Client: The target is an Actinomycetes protein with a PadR transcription regulator N-terminal domain. Its site spans several helices and adjoining loops.

Target sequence: MSTPFRSSPLALTVLSLLHYRPLHPYGIQRLIRQWGKDTVVNVSQRASLYRTIERLAAAGLIAVRETGRDQLYPERTVYEITKAGRETARRWMLDMLGEPKQEYPEFPAALSHLLLLTPEEIGAALRRRADVLERDLAAMEAAAEEQRKHGLPRITSLEDEYRLAVTAAELRWLESVLADLRDGRLVWSREELMAFAAGVEASDTASAEGAASPQDAASAEGAAPQRT

Starting minibinder, 83 residues: SKEKKKKFKLLRKLVKALIKKIKIEPKQGKELLDKIDEAEAKGKQPYDGVVAVSDAADEMGTKKTKLLQKVLGDFMFLFADDN

Here is the predicted structure of the unmutated complex.
């Protein structure tokens, strides 16, 4: 049975840290940064963390520790996890690991509107992105090699393995598109797109009135790419 | 108190192992281990020792001490109140 409080990466992280020990809000923020969790949760805005703590407390998932109240410095008020909080954190972990959710990232959205830009603008922007990802990937690979060399337990680095795998895949895709742009395999113009649309419309009309030869239709649509 | 002493001993063993595996510089390694002894001498909990080591590693700010810091955080469950 789930709670009415909606899960989030930040709420899960707060519950997880309080699962281990009582903490005040400043201590939670510090440990998130020190332990590298800020790669997967956003703690750049302290107000967001405090709101999350308040909502978790209102939901009964955490509570003010009796001996840890600080009336002069509320940021030093010590919280502890409740039984409900422990159960909720576990359920959220299982749900987040097992049930993919749509996240709507910015980059695919931009990719869906490429015709707002020239090929030169697209190529330049994608090259800049690839350069950033190349540096990121190199750093990730160096870190992974250091962990392997030191024999550190793999379970402590699975989020890093995941980020490395996703970054490498994105970079491979970017490089293939950039090569296609450079080598003329990805070329377009407004005129070519209009001609394609007209060809599809003609094919649909022919099918409705009777079959045109599939060979003839395929040959017409298979014409060599044109340069723009 | 006995359980507390066992957990501090475990923490020293863990941090010593991480120092060796990551090849932390000897002076820095000693400073990290001293933080554990300092926390125990002050009557703190073992998880306070974990945080003290993490804070010291953070101040050192090297790639190696940051790696120790991150890995140490994953072992926090060994030093929690409910253990």
């Amino acid at each position: 049975m789930s709670t009415p409080f909606r899960s989030s990466p930040l709420a899960l992280t707060v519950l997880s840290l309080l699962h281990y020990r009582p903490l005040h809000p400043y201590g939670i923020q510090r440990l998130i940064r020190q332990w590298g969790k800020d790669t997967v949760v956003n703690v750049s805005q302290r107000a967001s963390l405090y709101r999350t703590i308040e909502r978790l407390a209102a939901a009964g998932l955490i509570a003010v520790r009796e001996t840890g109240r600080d009336q002069l410095y509320p940021e030093r008020t010590v919280y502890e996890i409740t039984k409900a909080g422990r159960e909720t954190a576990r359920r959220w972990m299982l749900d987040m690991l097992g049930e993919p959710k749509q996240e709507y990232p910015e980059f695919p959205a931009a990719l869906s509107h490429l015709l707002l830009l020239t090929p030169e603008e697209i190529g330049a922007a994608l090259r800049r992105r690839a350069d950033v990802l190349e540096r990121d990937l190199a750093a990730m690979e160096a870190a992974a090699e250091e962990q392997r060399k030191h024999g550190l337990p793999r379970i402590t680095s699975l989020e890093d393995e995941y980020r490395l795998a996703v970054t490498a895949a994105e970079l491979r895709w970017l490089e293939s598109v950039l090569a296609d742009l450079r080598d003329g395999r990805l070329v377009w113009s407004r005129e070519e797109l209009m001609a394609f649309a007209a060809g599809v419309e003609a094919s649909d009309t022919a099918s409705a009135e009777g079959a045109a030869s599939p060979q003839d239709a395929a040959s017409a649509e298979g014409a060599a790419p044109q340069r723009t | 108190s006995k359980e507390k002493k066992k957990k501090f001993k475990l923490l020293r063993k863990l941090v010593k192992a991480l120092i060796k595996k990551i090849k932390i510089e000897p002076k820095q390694g000693k400073e990290l281990l001293d933080k554990i002894d300092e926390a125990e001498a002050k009557g703190k909990q073992p998880y306070d020792g974990v945080v003290a080591v993490s804070d010291a590693a953070d101040e050192m700010g090297t790639k190696k001490t940051k790696l120790l810091q991150k890995v140490l955080g994953d072992f926090m469950f060994l030093f929690a109140d409910d253990n």

How do they meet?

Consultant: Mainly through binder helices 3 and 4, which face the target's aromatic Tyr20 and Trp35, basic Arg21 and Arg30, polar Gln34, and the stretch from Gln147 to Asp160. All structures and binding outcomes here are computer predictions, not measurements.

Client: What comes of valine in place of Leu18 and leucine in place of Ile22 in binder helix 1, with histidine in place of Asp81 in the tail loop?

Consultant: The variant ties in silico, so the starting design remains the baseline. Val18 loses a faint contact with target Leu152, Leu22 still rests against target His150, and position 81 stays peripheral.

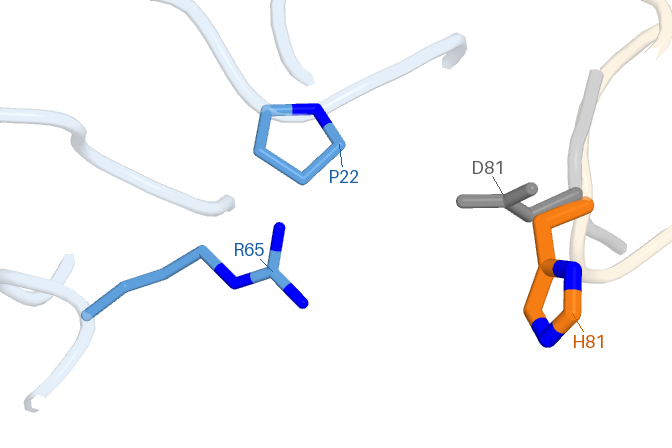
Histidine in place of Asp81 near target Pro22 and Arg65, with the old side chain gray, the new orange and target residues blue. Dashes in these pictures mark polar contacts in a single prediction; the text follows the consensus of the predictions, so the two can differ.

Client: And tyrosine in place of Ile22, threonine in place of Ser54 and tyrosine in place of Gly73?

Consultant: They underperform badly in silico, leaving no reliable pose. In the baseline, Ser54 hydrogen-bonds to target Gln34 and Trp35, and Gly73 grazes Trp35. Added bulk may crowd that patch, though no mutation is isolated.

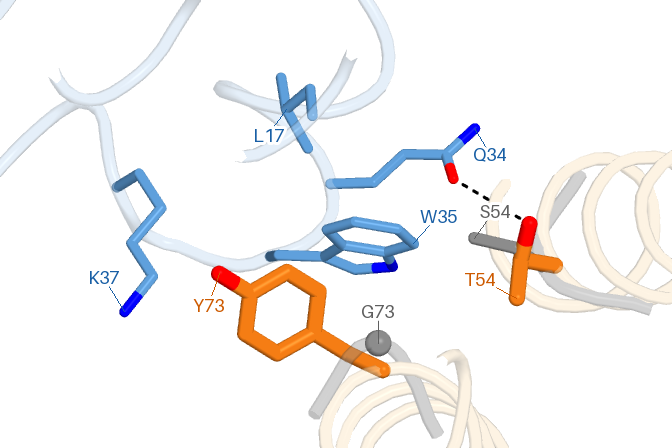
Tyrosine in place of Gly73 and threonine in place of Ser54, with target Gln34 and Trp35.

Client: What about methionine in place of Val71, in helix 4?

Consultant: It is a better predicted binder and becomes the baseline. Valine scarcely reaches target Leu152, whereas methionine lies against both Leu152 and Thr156. That longer nonpolar reach apparently outweighs losing binder Lys70's salt bridge to target Asp160.

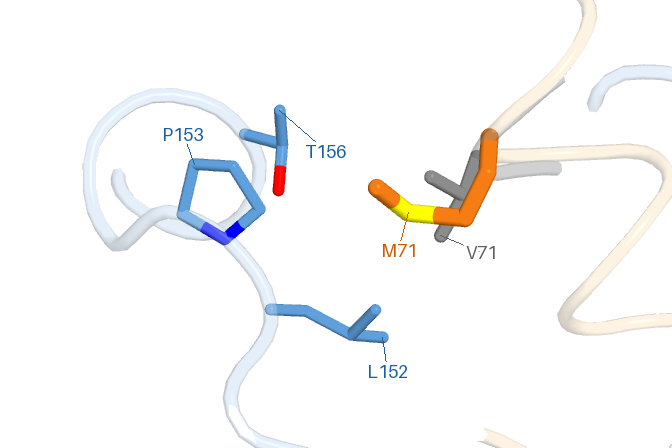
Methionine in place of Val71, with target Leu152, Pro153 and Thr156.

Client: Methionine in place of Val50, in helix 3?

Consultant: This underperforms in silico and is dropped. Methionine makes fuller contact with target Trp35, and Lys70's salt bridge returns, so the contacts don't explain the decline.

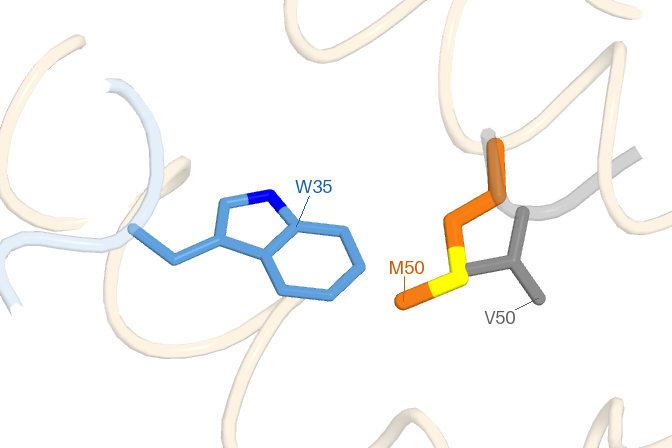
Methionine in place of Val50, beside target Trp35.

Client: How about leucine in place of both Phe75 and Met76, with glutamine in place of Asn83?

Consultant: That gives a far poorer predicted binder, without a dependable pose. Met76 in helix 4 had nestled against target Tyr20 and Trp35. Branched leucine may fit those rings less well, but the other mutations could contribute.

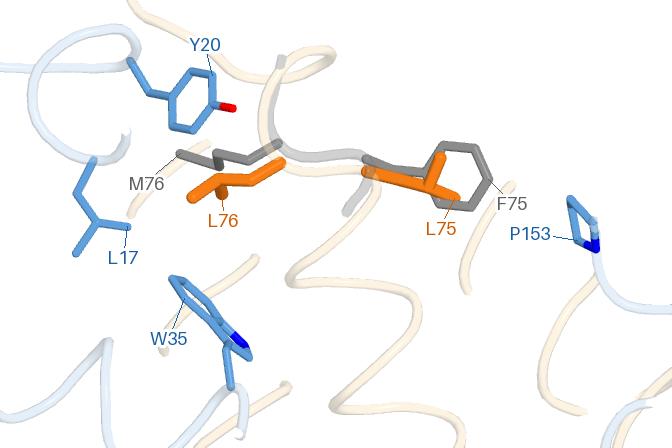
Leucine in place of Met76 and Phe75, with target Tyr20, Trp35 and Pro153.

Client: Serine in place of Lys70, in helix 4?

Consultant: It underperforms the baseline in silico. Lysine hydrogen-bonds to the backbone of target Thr156. Serine, probably too short for that, only brushes target Gln34 and Trp35.

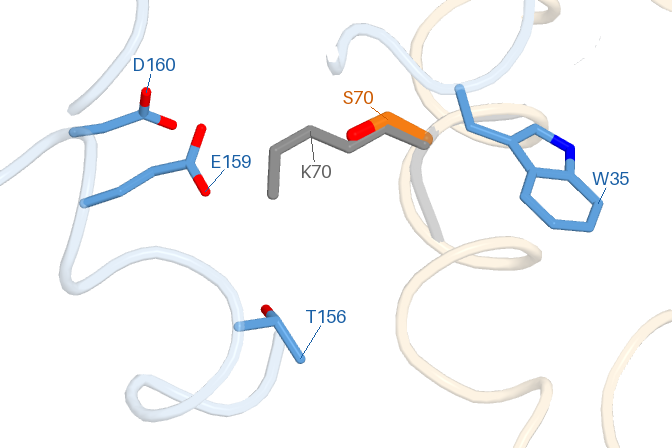
Serine in place of Lys70, with target Trp35, Thr156, Glu159 and Asp160.

Client: What about a round with valine in place of Met71, lysine in place of Asp74 and asparagine in place of Asp82?

Consultant: Predicted binding is about level, and the baseline stays. Lys74 trades aspartate's salt bridge to target Lys37 for one to target Glu159 and bonds to Thr156's backbone, although Lys37 is now a nearby like charge. These gains may offset the packing lost at binder position 71.

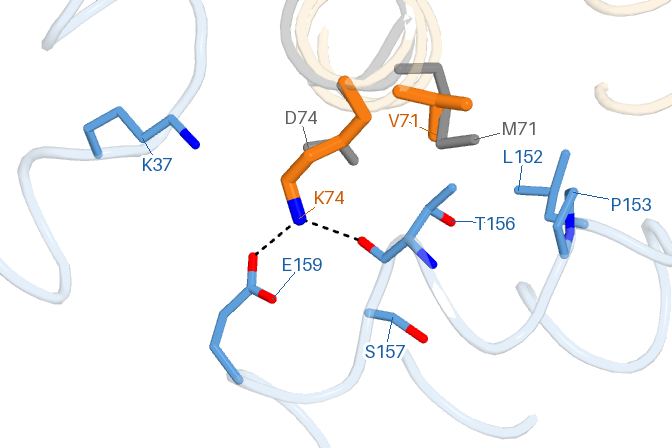
Lysine in place of Asp74 and valine in place of Met71, with target Lys37, Leu152, Thr156 and Glu159.

Client: Tyrosine in place of Ile22, glutamine in place of Asp48 and leucine in place of Asp74?

Consultant: Together they underperform severely in silico, and no trustworthy pose emerges. Removing the acids sacrifices salt bridges to target Arg21 and Lys37, a plausible cause. However, Tyr22 also appears in an earlier collapse.

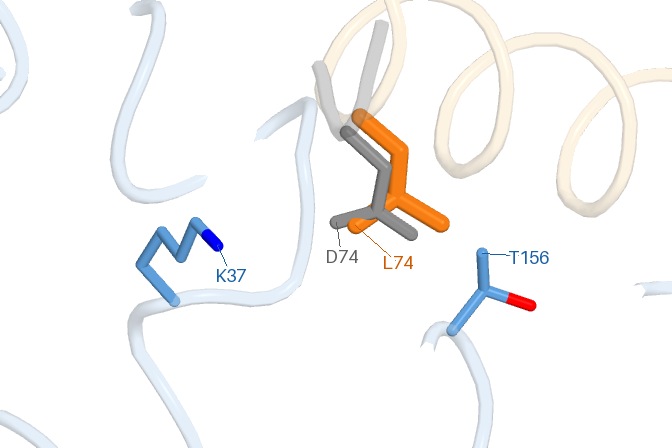
Leucine in place of Asp74, with target Lys37 and Thr156.

Client: And tryptophan in place of both Val51 and Asp81, plus leucine in place of Gly73?

Consultant: The result is a much poorer predicted binder. All three add packing, but salt bridges to target Arg65 and Lys37 disappear, as does binder Ser54's hydrogen bond to target Trp35. The bulk seems to displace useful polar contacts.

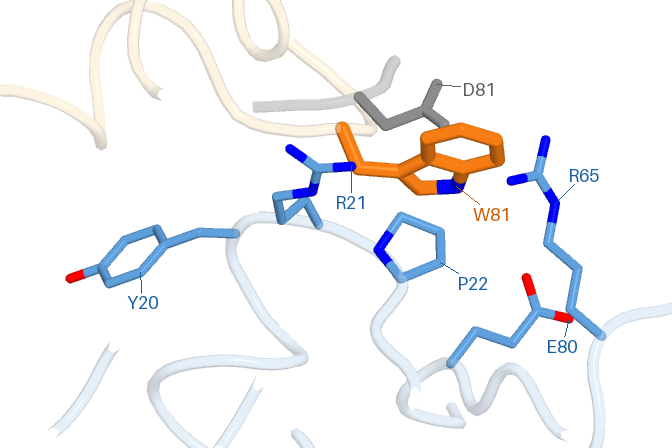
Tryptophan in place of Asp81, with target Tyr20, Pro22 and Arg65.

Client: Glycine in place of Met76?

Consultant: It roughly matches the baseline in silico and isn't kept. Methionine's packing against target Tyr20 and Trp35 largely vanishes, while binder Tyr47 gains contact with Trp35. Losing methionine alone therefore seems unlikely to explain the round containing Leu76.

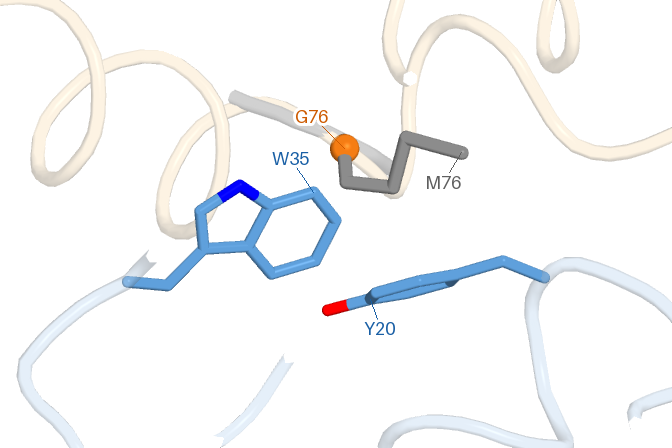
Glycine in place of Met76, with target Tyr20 and Trp35.

Client: What of glutamate in place of Asp37 in helix 2, with glutamine in place of Tyr47 and aspartate in place of Val51 in helix 3?

Consultant: They outperform by a wide margin in silico, and all enter the baseline. Tyr47 had leaned on target Arg21, whereas Gln47 hydrogen-bonds with both Tyr20 and Arg21. Where valine only skimmed target Leu31, Asp51 forms a salt bridge with Arg21 and a hydrogen bond with Tyr20. Glu37 makes no lasting contact, so the polar pair probably drives the gain.

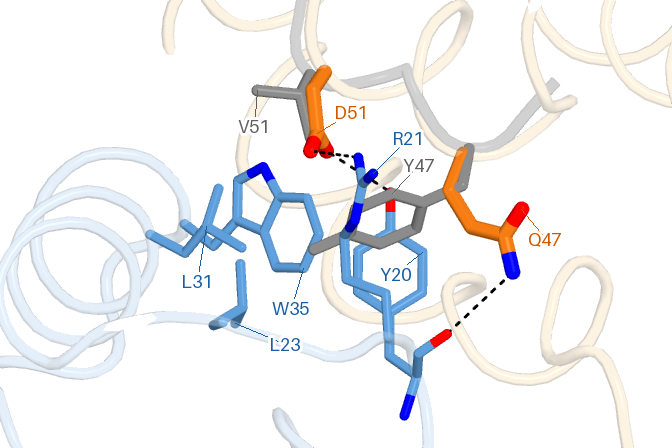
Glutamine in place of Tyr47 and aspartate in place of Val51, with target Tyr20 and Arg21.

Client: Tryptophan in place of Met71?

Consultant: It is a far poorer predicted binder. The ring meets target Gln147, His150 and Leu152 but gives up Thr156, while binder Ile22 and Leu67 lose their packing. It probably crowds out its neighbors.

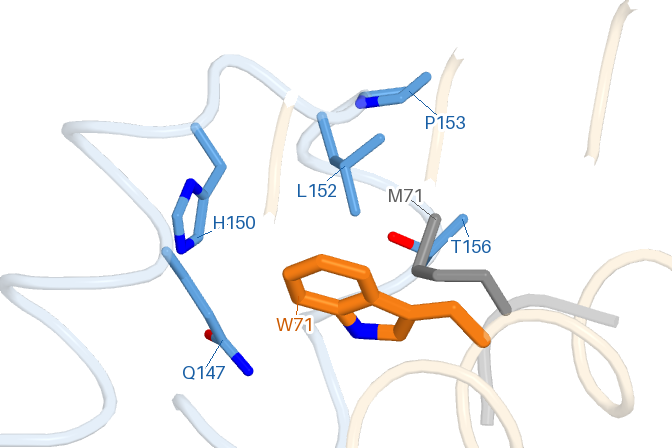
Tryptophan in place of Met71, with target Gln147, His150, Leu152 and Thr156.

Client: How about methionine in place of Val50, lysine in place of Asp74 and leucine in place of Ala80?

Consultant: This combination outperforms in silico and becomes the baseline. Lys74 again swaps target Lys37 for Glu159 as its partner and bonds to Thr156's backbone. Met50 and the tail's Leu80 offer larger nonpolar surfaces to their existing target partners, including Tyr20. Credit is uncertain, especially since Met50 alone underperforms on an earlier baseline.

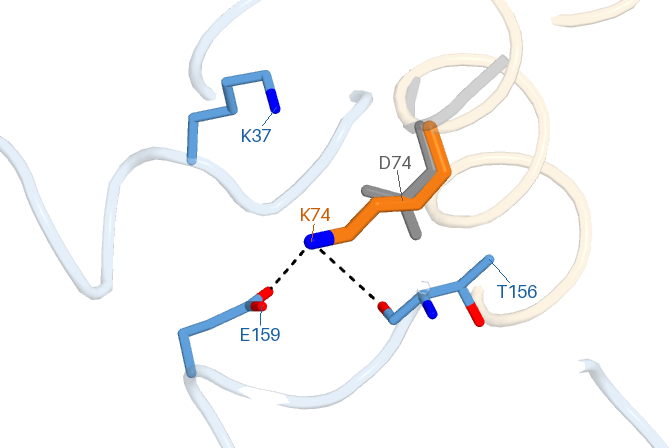
Lysine in place of Asp74, with target Lys37, Thr156 and Glu159.

Client: Glutamate in place of both Lys21 and Asp58, with leucine in place of Lys70?

Consultant: That makes a poorer predicted binder. Glu21 keeps the backbone bond to target His150, but Glu58 loosens against target Gln34. Leu70 exchanges the salt bridge with target Asp160 for contact with Trp35, possibly a costly trade.

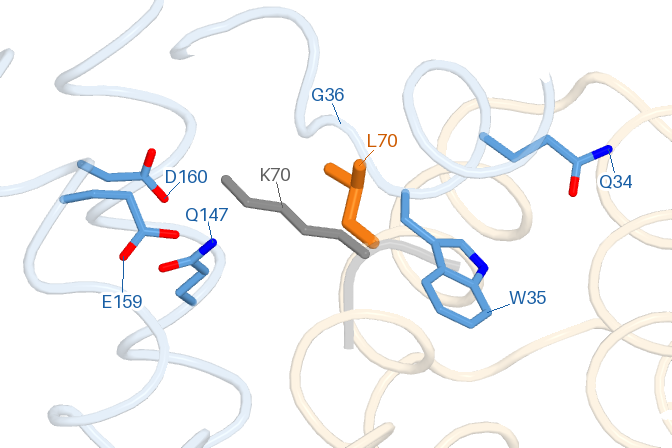
Leucine in place of Lys70, with target Trp35, Glu159 and Asp160.

Client: Leucine in place of Ile22, glutamine in place of Ser54 and valine in place of Met71?

Consultant: In silico, they underperform heavily. Gln54 touches target Gln34 but lacks serine's hydrogen bonds to it and Trp35, and Val71 surrenders methionine's packing. Both losses may matter, despite Leu22's closer contact with target His150 and Leu152.

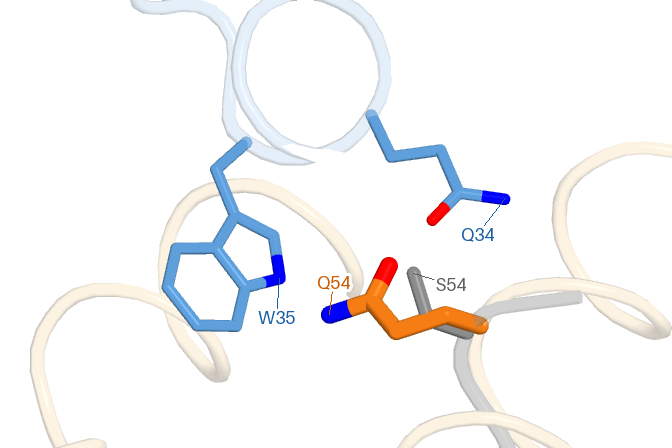
Glutamine in place of Ser54, with target Gln34 and Trp35.

Client: Methionine in place of Gln69, in helix 4?

Consultant: Predicted binding hardly changes, so the baseline stands. Either side chain rests against target Gln34, suggesting that this contact doesn't need glutamine's amide.

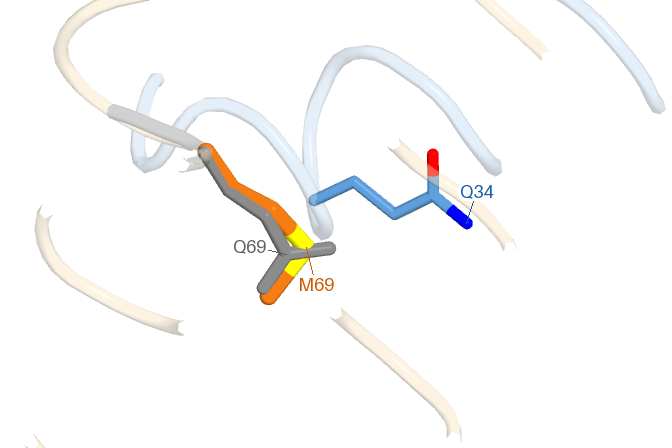
Methionine in place of Gln69, beside target Gln34.

Client: Which design is best overall?

Consultant: The one carrying Glu37, Gln47, Met50, Asp51, Met71, Lys74 and Leu80. It is a far better predicted binder than the start, with a confidently modelled interface.

Final sequence: SKEKKKKFKLLRKLVKALIKKIKIEPKQGKELLDKIEEAEAKGKQPQDGMDAVSDAADEMGTKKTKLLQKMLGKFMFLFLDDN

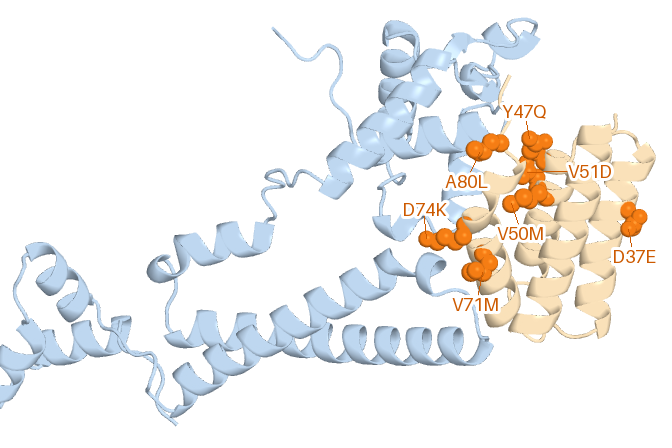
The final complex, with the target pale blue, the binder pale orange and side chains that differ from the start as orange spheres.

Client: So what does this target want?

Consultant: On binder helix 3, the predictions favor polar partners for target Tyr20 and Arg21: glutamine at 47 and aspartates at 48 and 51. A small hydrogen-bonding serine at 54 appears to suit target Gln34 and Trp35. These preferences come from grouped mutations, as does lysine at 74 facing target Glu159.

Single mutations on helix 4 support lysine at 70, near target Thr156 and Asp160, and flexible methionine at 71 against target Leu152 and Thr156, where valine seems too short and tryptophan too large. Binder positions 69 and 76 tolerate some change.

The predictions disfavor combinations that enlarge binder positions 54 or 73, put tyrosine at 22, or trade salt bridges and hydrogen bonds for hydrophobic bulk.